# A nanobody at the strands and loops of RimI

A tryptophan with a large, flat ring sits on a strand of the target, the ribosomal protein S18 acetylase RimI from Allokutzneria. The site around it includes glutamates, a proline-rich loop and arginines carried on helices. The structures and rankings described here are computed predictions of binding, and none comes from an assay.

Target sequence: MDIRRAGPDDWEQYRDIRLAALAEAPYAFGSTLAREQPFTETQWRDRLSRGATFLGYLSGTACALASGTSSHELVSVWAAPSARGTGLAAAVVEAVLAWAAPSPMTMWVAEDNTAAIRFYVRLGFSFTGDRAPLPSDPSRHELSMRRSPPASS

Starting nanobody: EVQLQASGGGFVQPGGSLRLSCAASGSLDDVANIGWFRQAPGKEREFVSAINVDDGSISYYADSVKGRFTISRDNSKNTVYLQMNSLRAEDTATYYCAPIFYRRGKRLDDYWGQGTQVTVSS

Modelled complex:
Amino acid sequence: MDIRRAGPDDWEQYRDIRLAALAEAPYAFGSTLAREQPFTETQWRDRLSRGATFLGYLSGTACALASGTSSHELVSVWAAPSARGTGLAAAVVEAVLAWAAPSPMTMWVAEDNTAAIRFYVRLGFSFTGDRAPLPSDPSRHELSMRRSPPASS
Amino acid sequence: EVQLQASGGGFVQPGGSLRLSCAASGSLDDVANIGWFRQAPGKEREFVSAINVDDGSISYYADSVKGRFTISRDNSKNTVYLQMNSLRAEDTATYYCAPIFYRRGKRLDDYWGQGTQVTVSS
């Protein structure tokens, strides 16, 4: 498997995997497919010019992504069903963590998404105590998690 | 920066009705939904209803208020309304309106103004 940082010139590939993620897992994100499907080339390029976005590849096909914002928030974490259980999701998140080091990383996870919570706990995230409405469905809630760099690293 | 102001609370008997208003000022560009929340004394703030800023036909309700409350928006006045019908004693609370942002991590406490008191008592 291969992990690469995406830049603005990768916007078509990023758009395609981002829209696939929103279609496949709509409640895993604050945004929606309907909101982002009409985005222009300029909007996609602009998103990639901020923070850092990493794409994960199996056999030359992008099938996982994760991004870190300039404020060191982990966002846009997704792996295609075909890439689950391969370690690719963990690898793209670890690339974001390495990019942000030595800064702590924060993120939000839907409170009823037990599998995602277990995944982030394995990567060293723990709950902060903050809770907010999920933007894609405000009747549901999301929990904040944070990972501080390991003291021995 | 967006600011929201709730108003329209009052005293009402069980079975009565009230209409709350949430006036918005500032930019809504980063706002996914405008939401109503309520807090009774000694209880945690809870979600009541929300309306999508980009598509006002999309709305959300807590199970406890479905069928009794209706959220709506007047884009020309930049105002969100919560019509509360068939009010019950358990609806007694301070009601707040707040923005729910697309960008995650923004705390609701930073954007709430003064609430408006709704008291349902016989």
């Amino acid at each position: 498997m291969d992990i690469r940082r995406a830049g603005p010139d990768d916007w078509e590939q990023y758009r395609d995997i981002r829209l696939a993620a929103l279609a496949e897992a709509p409640y895993a994100f604050g945004s929606t497919l309907a909101r982002e499907q009409p985005f222009t080339e300029t909007q996609w390029r602009d998103r990639l010019s901020r923070g850092a976005t990493f794409l994960g590849y199996l056999s030359g096909t992008a099938c996982a992504l994760a991004s870190g914002t300039s404020s060191h928030e982990l966002v846009s974490v997704w792996a295609a069903p075909s890439a689950r259980g391969t370690g690719l999701a963990a690898a793209v998140v670890e690339a974001v963590l390495a990019w942000a080091a030595p800064s702590p990383m924060t993120m939000w996870v839907a409170e009823d998404n037990t599998a995602a919570i277990r995944f982030y706990v394995r990567l060293g995230f723990s709950f902060t105590g903050d809770r907010a409405p999920l933007p894609s469905d405000p009747s549901r809630h999301e929990l904040s998690m944070r990972r501080s760099p390991p003291a021995s690293s | 920066e967006v600011q929201l102001q709730a108003s329209g609370g009052g005293f009402v008997q069980p079975g009565g009705s009230l209409r709350l208003s949430c006036a918005a000022s500032g930019s809504l560009d980063d706002v996914a939904n405008i939401g109503w929340f309520r807090q009774a004394p000694g209880k945690e703030r809870e979600f009541v209803s929300a309306i999508n800023v980009d598509d006002g036909s999309i709305s959300y309700y807590a199970d406890s208020v479905k069928g009794r409350f209706t959220i709506s928006r007047d884009n020309s006045k930049n105002t969100v309304y919560l019509q509360m019908n068939s009010l019950r004693a358990e609806d007694t609370a301070t009601y707040y309106c707040a923005p729910i942002f697309y960008r995650r991590g923004k705390r609701l406490d930073d954007y709430w103004g003064q609430g408006t008191q709704v008291t349902v008592s016989s």

Residues are numbered sequentially along each chain, without an antibody numbering scheme. Every mutation is in the binder, and each variant is compared with the parent sequence, the best design up to that point.

At the start, the binder's Phe37, Phe47, Ala50, Tyr60 and Ile100 cover the target's loop from Pro133 to Ser139, and its Asn33 hydrogen-bonds to the backbone of Pro135 there. In CDR3, Tyr102 lies against target Ser31 and Arg35, while Arg104 reaches target Trp108 and Glu142.

## Across the three CDRs

What happens with Asn33Lys + Gly56Ser + Arg104Glu + Asp109Ser? The variant ranks higher and becomes the parent sequence. Binder Arg104 had a salt bridge with target Glu142 and a hydrogen bond to the backbone of target Trp108. The pose now shifts, and Glu104 forms a salt bridge with target Arg18, hydrogen-bonds to Ser76 and rests against Val75. Binder Arg107 takes over the contacts with Trp108 and Glu142, and the backbone of binder Asp29 gains a hydrogen bond to target Arg35.

Lys33 keeps the contacts that Asn33 made, while positions 56 and 109 have no lasting contact before or after. The new charge pairing is a plausible source of the gain, though no single mutation can be credited.

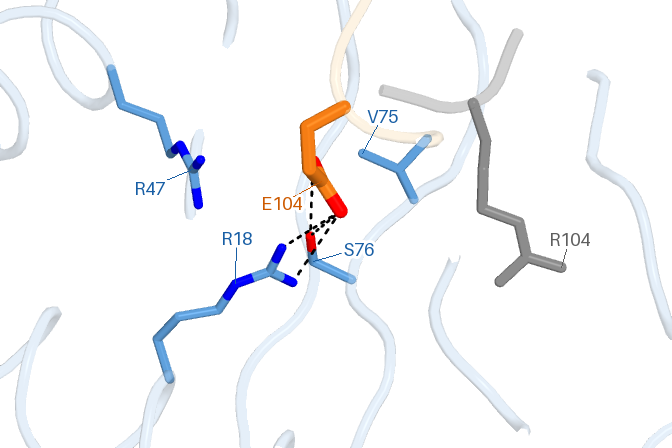
Arg104Glu with the old binder laid onto the new pose, showing the old side chain in gray, the new one in orange, and target Arg18, Val75 and Ser76 in blue. Only one of the repeated predictions is pictured each time, with dashes for its possible hydrogen bonds; the text counts only contacts that most of the models share.

How does Asp29Ser + Lys33Tyr + Tyr102Gly + Arg103Tyr fare? It ranks far lower, and the prediction cannot place the binder reliably. Glycine leaves no side chain where Tyr102 lay against target Ser31 and Arg35. Binder positions 29 and 33, which touched target Arg35 and Pro135, change too, so the damage may have several sources.

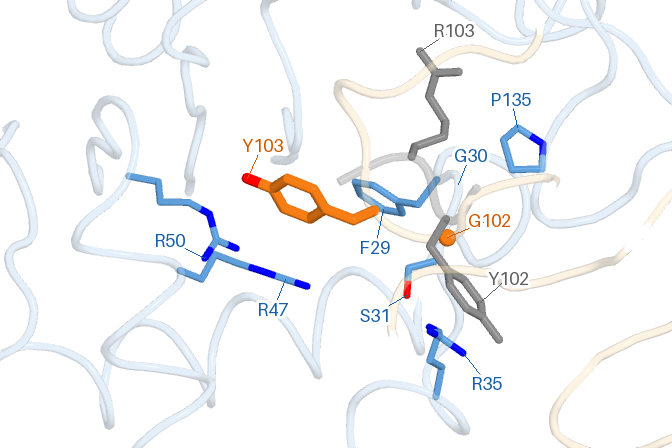
Tyr102Gly and Arg103Tyr, with target Gly30, Ser31, Arg35 and Pro135.

What about Asp29Phe + Tyr102Ser + Arg103Leu + Arg107Tyr? This variant also falls far lower, with no dependable binding geometry. Binder Arg107 formed salt bridges with target Glu73 and Glu142, which a neutral tyrosine cannot do. Serine at 102 keeps a hydroxyl but gives up the ring. Either loss could matter.

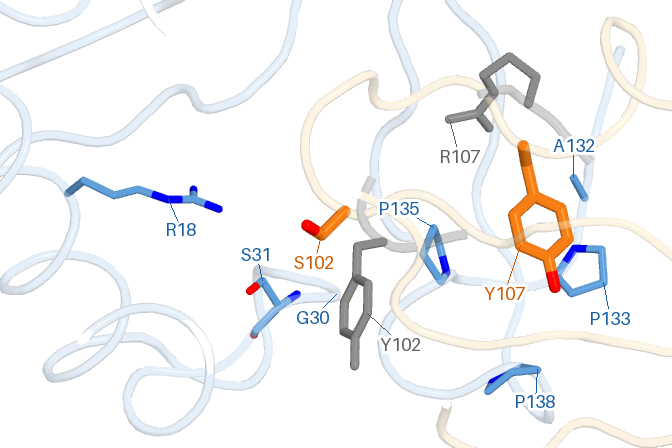
Arg107Tyr and Tyr102Ser, with target Ser31, Ala132, Pro133 and Pro135.

## The middle of CDR3

Where does Tyr102Pro + Arg103Phe rank? Far lower, and its placement on the target is uncertain. Binder Arg103 had no lasting contact, so suspicion falls on position 102. Proline there removes the aromatic face that met target Ser31 and Arg35, and it restricts the backbone, which may reshape the loop.

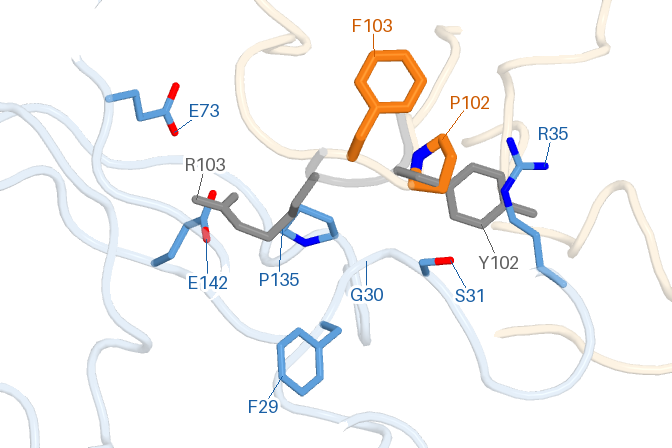
Arg103Phe and Tyr102Pro, with target Gly30, Ser31, Arg35 and Glu142.

What comes of Tyr102Asn + Glu104Asp? The ranking is much lower, and no clear pose emerges. Aspartate keeps the charge of Glu104 but is one carbon shorter, so it may struggle to reach target Arg18 and Ser76. Because the ring at binder position 102 goes too, the effect of length cannot be separated out.

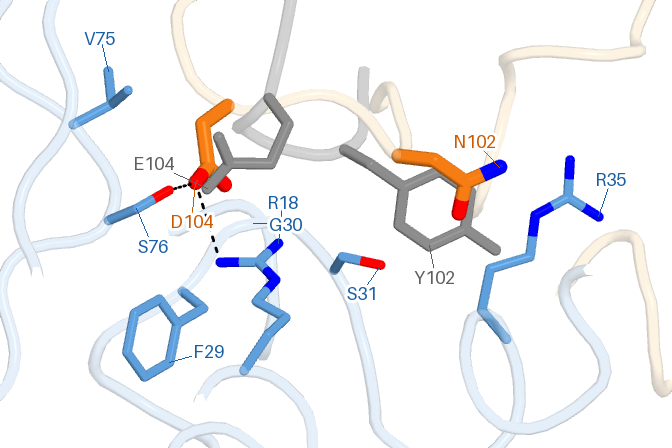
Glu104Asp and Tyr102Asn, with target Arg18, Ser31, Arg35 and Ser76.

How does Arg103Ala + Glu104Trp compare with the parent sequence? It ranks far lower and has no trustworthy pose. Binder Tyr102 is untouched here, and position 103 had no steady partner. The likelier cause is the bulky, uncharged tryptophan, which replaces a carboxylate paired with target Arg18 and Ser76.

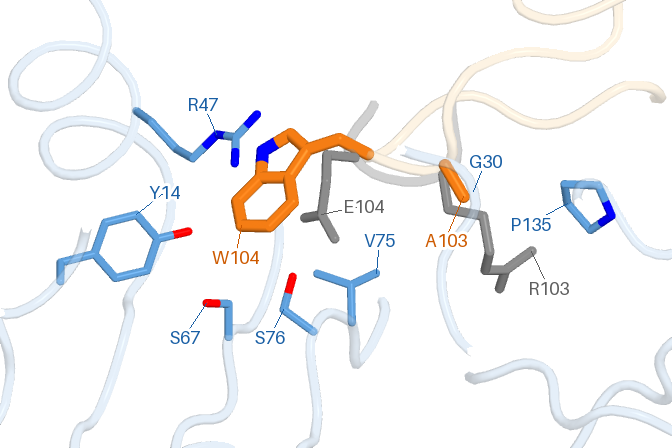
Glu104Trp and Arg103Ala, with target Tyr14, Arg47, Val75 and Ser76.

And Arg103Leu + Glu104Gln? Again the variant ranks much lower, with its position unresolved. Glutamine is about the size of glutamate and can still form hydrogen bonds, but it cannot make a salt bridge with target Arg18. This suggests that charge matters at binder position 104, although the leucine may contribute.

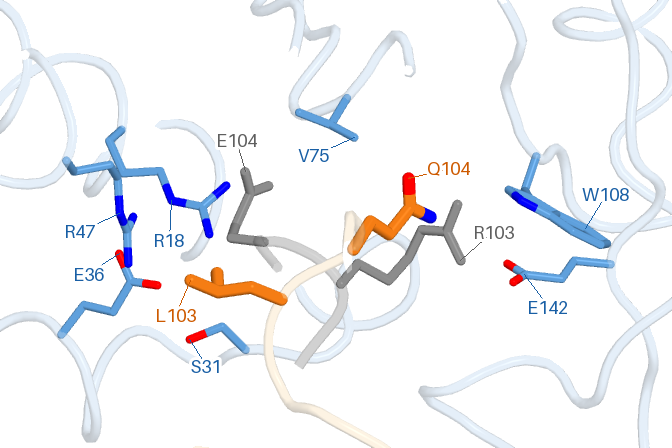
Glu104Gln and Arg103Leu, with target Arg18, Arg47, Val75 and Trp108.

## CDR3 beside Ser31 and the strands

What does Tyr102Phe + Leu108Trp do? It ranks higher, and both mutations enter the parent sequence. Phenylalanine keeps the contacts with target Ser31 and Arg35, so the tyrosine hydroxyl appears dispensable. Binder Leu108 touched target Pro133, whereas the larger tryptophan lies against Ala132 and Glu142. Its broader surface may explain the gain, but neither mutation is tested alone.

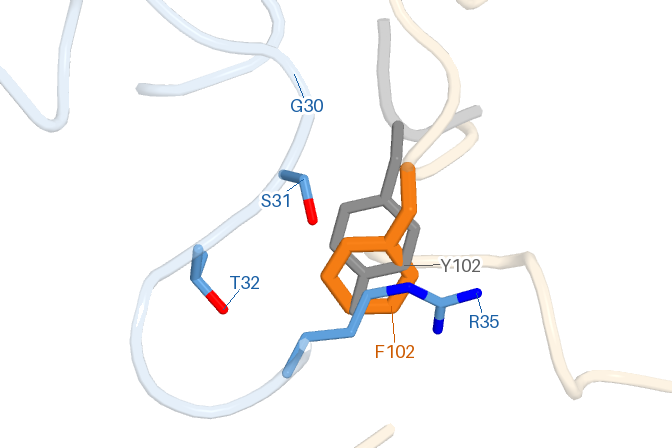
Tyr102Phe, with target Gly30, Ser31, Thr32 and Arg35.

What follows from Phe102Tyr + Arg103Ser? The variant ranks higher and is carried forward. Tyr102 keeps the ring contacts and adds a backbone-to-backbone hydrogen bond with target Ser31, a bond that does not involve its hydroxyl. Binder Arg103 only grazed target Gly30, and serine has no lasting contact.

Elsewhere, binder Asp29 gains a salt bridge with target Arg35 and Arg107 regains one with Glu73, while the binder's Trp108 loses touch with target Ala132. Removing a positive charge near the target's arginines may help the loop settle, though the two mutations share the result.

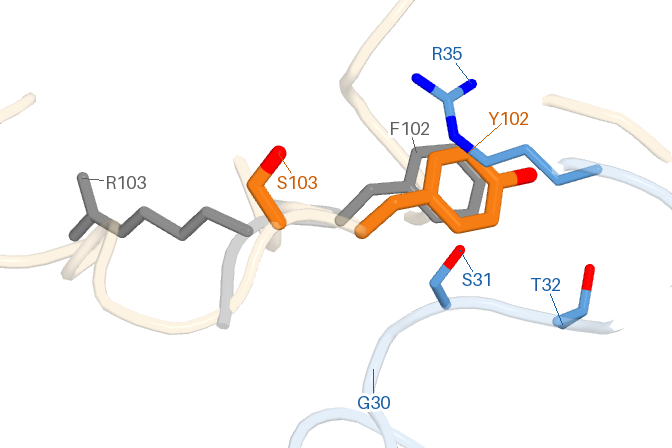
Phe102Tyr and Arg103Ser, with target Gly30, Ser31, Thr32 and Arg35.

How does Tyr102Leu + Glu104Gln turn out? It ranks far lower, though it retains a pose that can be read. Leucine still touches target Ser31 and Arg35 but lacks the backbone hydrogen bond. Gln104 keeps only the contact with target Val75, losing the Arg18 salt bridge and the hydrogen bonds to Ser76.

Binder Asp29 and Asp30 also lose their salt bridges with target Arg35, although the binder's Trp108 returns to Ala132. Nonpolar contact alone seems unable to replace this polar network.

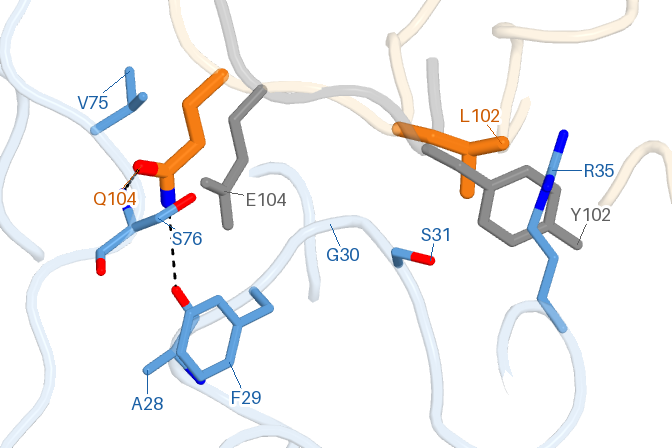
Glu104Gln and Tyr102Leu, with target Ser31, Arg35, Val75 and Ser76.

## CDR1 together with CDR3

Where does Asp29Glu + Lys33Gly + Tyr102Phe + Glu104Gln land? Much lower, without a reliable pose. Phenylalanine at 102 has already appeared in a higher-ranking variant, making it an unlikely sole cause. More probable are the lost charge facing target Arg18 and the loss of the Lys33 side chain beside target Pro138.

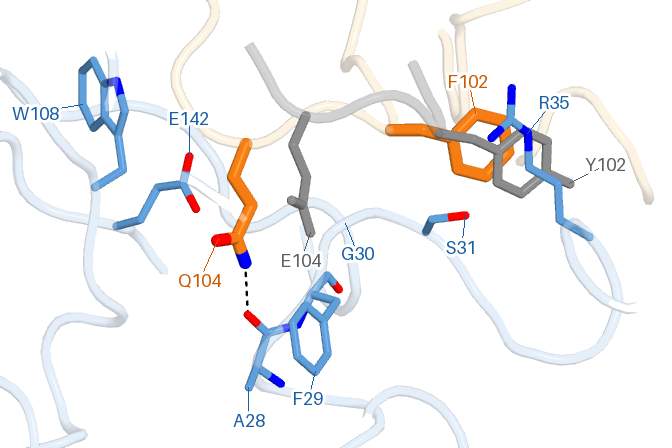
Glu104Gln and Tyr102Phe, with target Ser31, Arg35, Trp108 and Glu142.

What is the effect of Asp30Glu + Ile100Ala + Gly105Gln + Arg107Pro? The variant ranks far lower and cannot be placed with confidence, even with binder Tyr102 and Glu104 intact. Alanine offers less surface than Ile100 to target Pro135 and Pro138. Proline cannot replace the salt bridges from Arg107 to target Glu73 and Glu142, and glutamine adds bulk where Gly105 skimmed the strands. Any of these could be responsible.

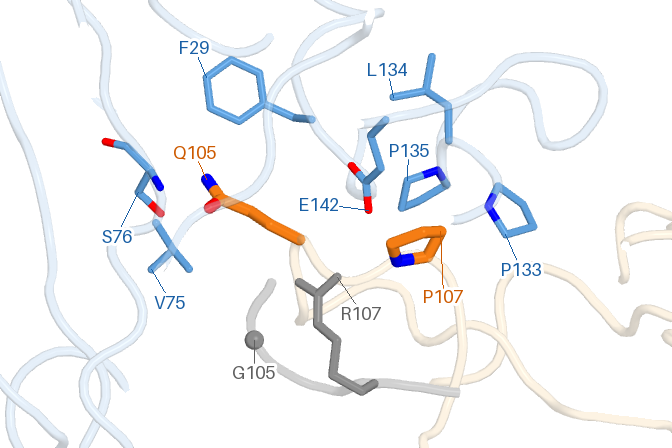
Arg107Pro and Gly105Gln, with the variant laid onto the earlier design's pose beside target Val75, Ser76, Pro135 and Glu142.

What happens with Lys33Asn + Glu104Arg + Lys106Tyr + Trp108Leu? It drops far lower, and no settled pose is found. Three of these mutations restore starting residues, while binder Lys106 had no steady contact. In the parent's pose, arginine at 104 would face target Arg18, like charge against like. It had other partners in the starting design, so its suitability probably depends on the rest of the loop.

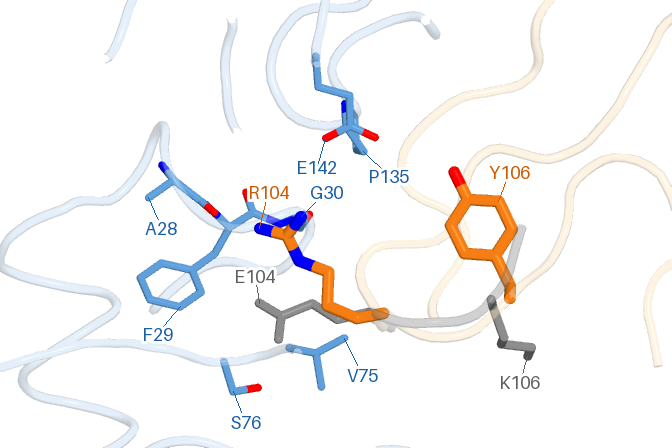
Glu104Arg and Lys106Tyr, with the variant laid onto the earlier design's pose beside target Val75, Ser76, Pro135 and Glu142.

How does Asp29Glu + Tyr102Gln do? It ranks much lower, although its contacts can still be traced. Binder Asp29 held target Arg35 through a salt bridge and a backbone hydrogen bond, but the longer glutamate only brushes it. Gln102 hydrogen-bonds to Arg35 and lies against it, yet loses target Ser31. Binder Arg107 picks up a contact with target Pro135. The new contacts apparently do not make up for the old ones.

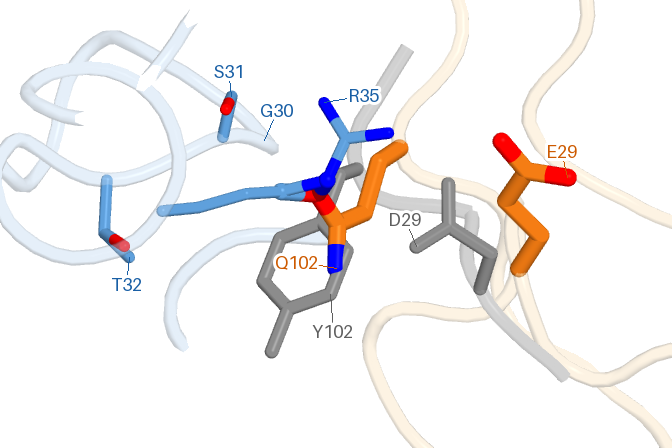
Tyr102Gln and Asp29Glu, with target Gly30, Ser31, Thr32 and Arg35.

What about Lys33Leu + Tyr102Ala? The result is a far lower rank and an undetermined pose. Leucine has no side-chain donor to offer the backbone of target Pro135, which both asparagine and lysine bonded to. Alanine is probably too small to span target Ser31 and Arg35, so two separate patches are disturbed.

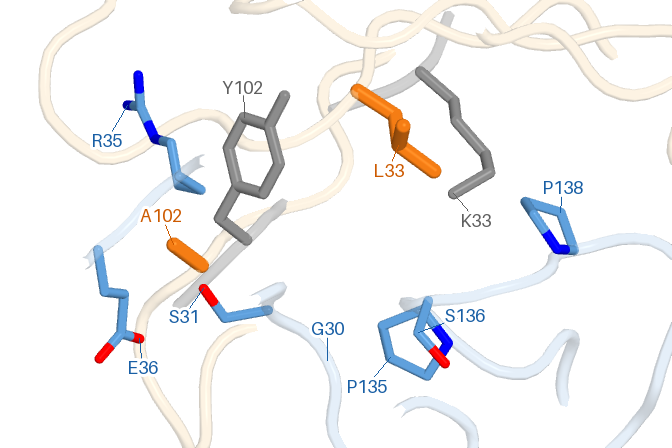
Tyr102Ala and Lys33Leu, with target Ser31, Arg35, Pro135 and Pro138.

## The approach to Thr69, Glu73 and Val75

How does Asp29Ser + Tyr102Asn + Glu104Gln + Gly105Ala rank? Far lower, with no convincing placement. The binder gives up negative charges that faced target Arg35 and Arg18, along with the ring at 102. These losses could account for the result, so it says little about the added methyl at 105.

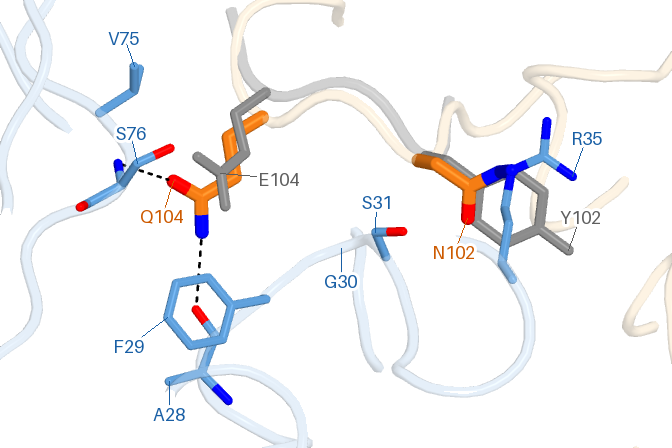
Glu104Gln and Tyr102Asn, with target Ser31, Arg35, Val75 and Ser76.

What does Tyr102Asp + Gly105Pro bring? A much lower rank, and the pose is again uncertain. Aspartate could in principle pair with target Arg35, but it lacks the broad face of a ring. Binder Gly105 passes lightly over target Thr69, Glu73 and Val75, and a rigid proline may prevent the turn needed there.

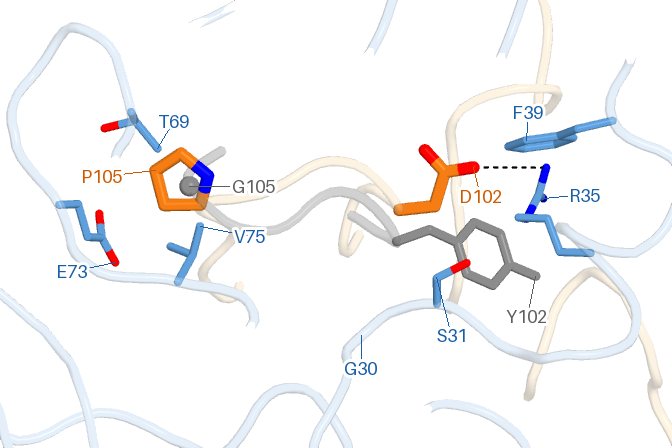
Tyr102Asp and Gly105Pro, with target Ser31, Arg35, Thr69, Glu73 and Val75.

And Ala50Met + Phe101His + Glu104Ile + Arg107Pro? This variant ranks far lower and yields no reliable pose. Binder Ala50 and Phe101 made only glancing contacts, with target Pro138 and Gly30 respectively. The more likely cause is the removal of the CDR3 charges that paired with target Arg18, Glu73 and Glu142.

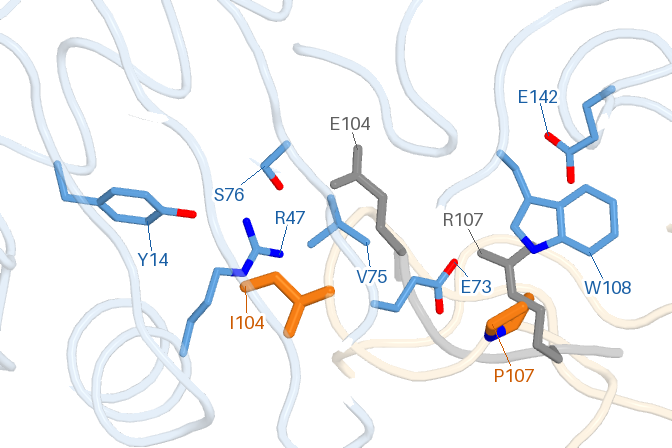
Glu104Ile and Arg107Pro, with target Glu73, Val75, Ser76, Trp108 and Glu142.

## The whole interface

The best design is the one produced by Phe102Tyr + Arg103Ser. Relative to the start, it carries Asn33Lys + Gly56Ser + Arg103Ser + Arg104Glu + Leu108Trp + Asp109Ser. It ranks far higher than the starting nanobody, and its predicted interface is moderately confident.

Final sequence: EVQLQASGGGFVQPGGSLRLSCAASGSLDDVAKIGWFRQAPGKEREFVSAINVDDSSISYYADSVKGRFTISRDNSKNTVYLQMNSLRAEDTATYYCAPIFYSEGKRWSDYWGQGTQVTVSS

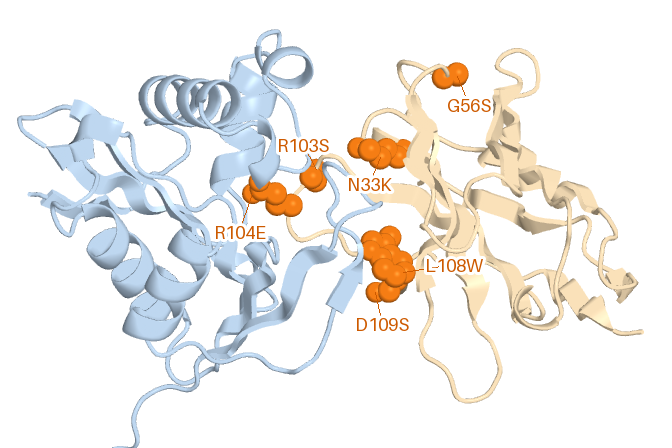
The final complex, with the target in pale blue, the binder in pale orange and the side chains that differ from the start as orange spheres.

What does this target want from a binder? The predictions favor matched charges: glutamate at binder position 104 for target Arg18 and Ser76, arginine at 107 for target Glu73, Glu142 and Trp108, and aspartates at 29 and 30 for target Arg35. They also favor an aromatic ring at 102, tyrosine or phenylalanine, against target Ser31 and Arg35.

The target's proline-rich loop is covered by the binder's Phe37, Phe47, Tyr60, Ile100 and Trp108, with a hydrogen-bond donor at 33 for the backbone of target Pro135. Most of these aromatic residues are never varied, so their role is inferred from contacts. Serine is accommodated at binder positions 56, 103 and 109, which make no steady contact.

The predictions disfavor variants that remove the ring at 102, replace Glu104 or Arg107, or put a larger residue in place of Gly105. Every such variant carries other mutations as well, so these are patterns rather than isolated effects, with the broadest support at positions 102 and 104.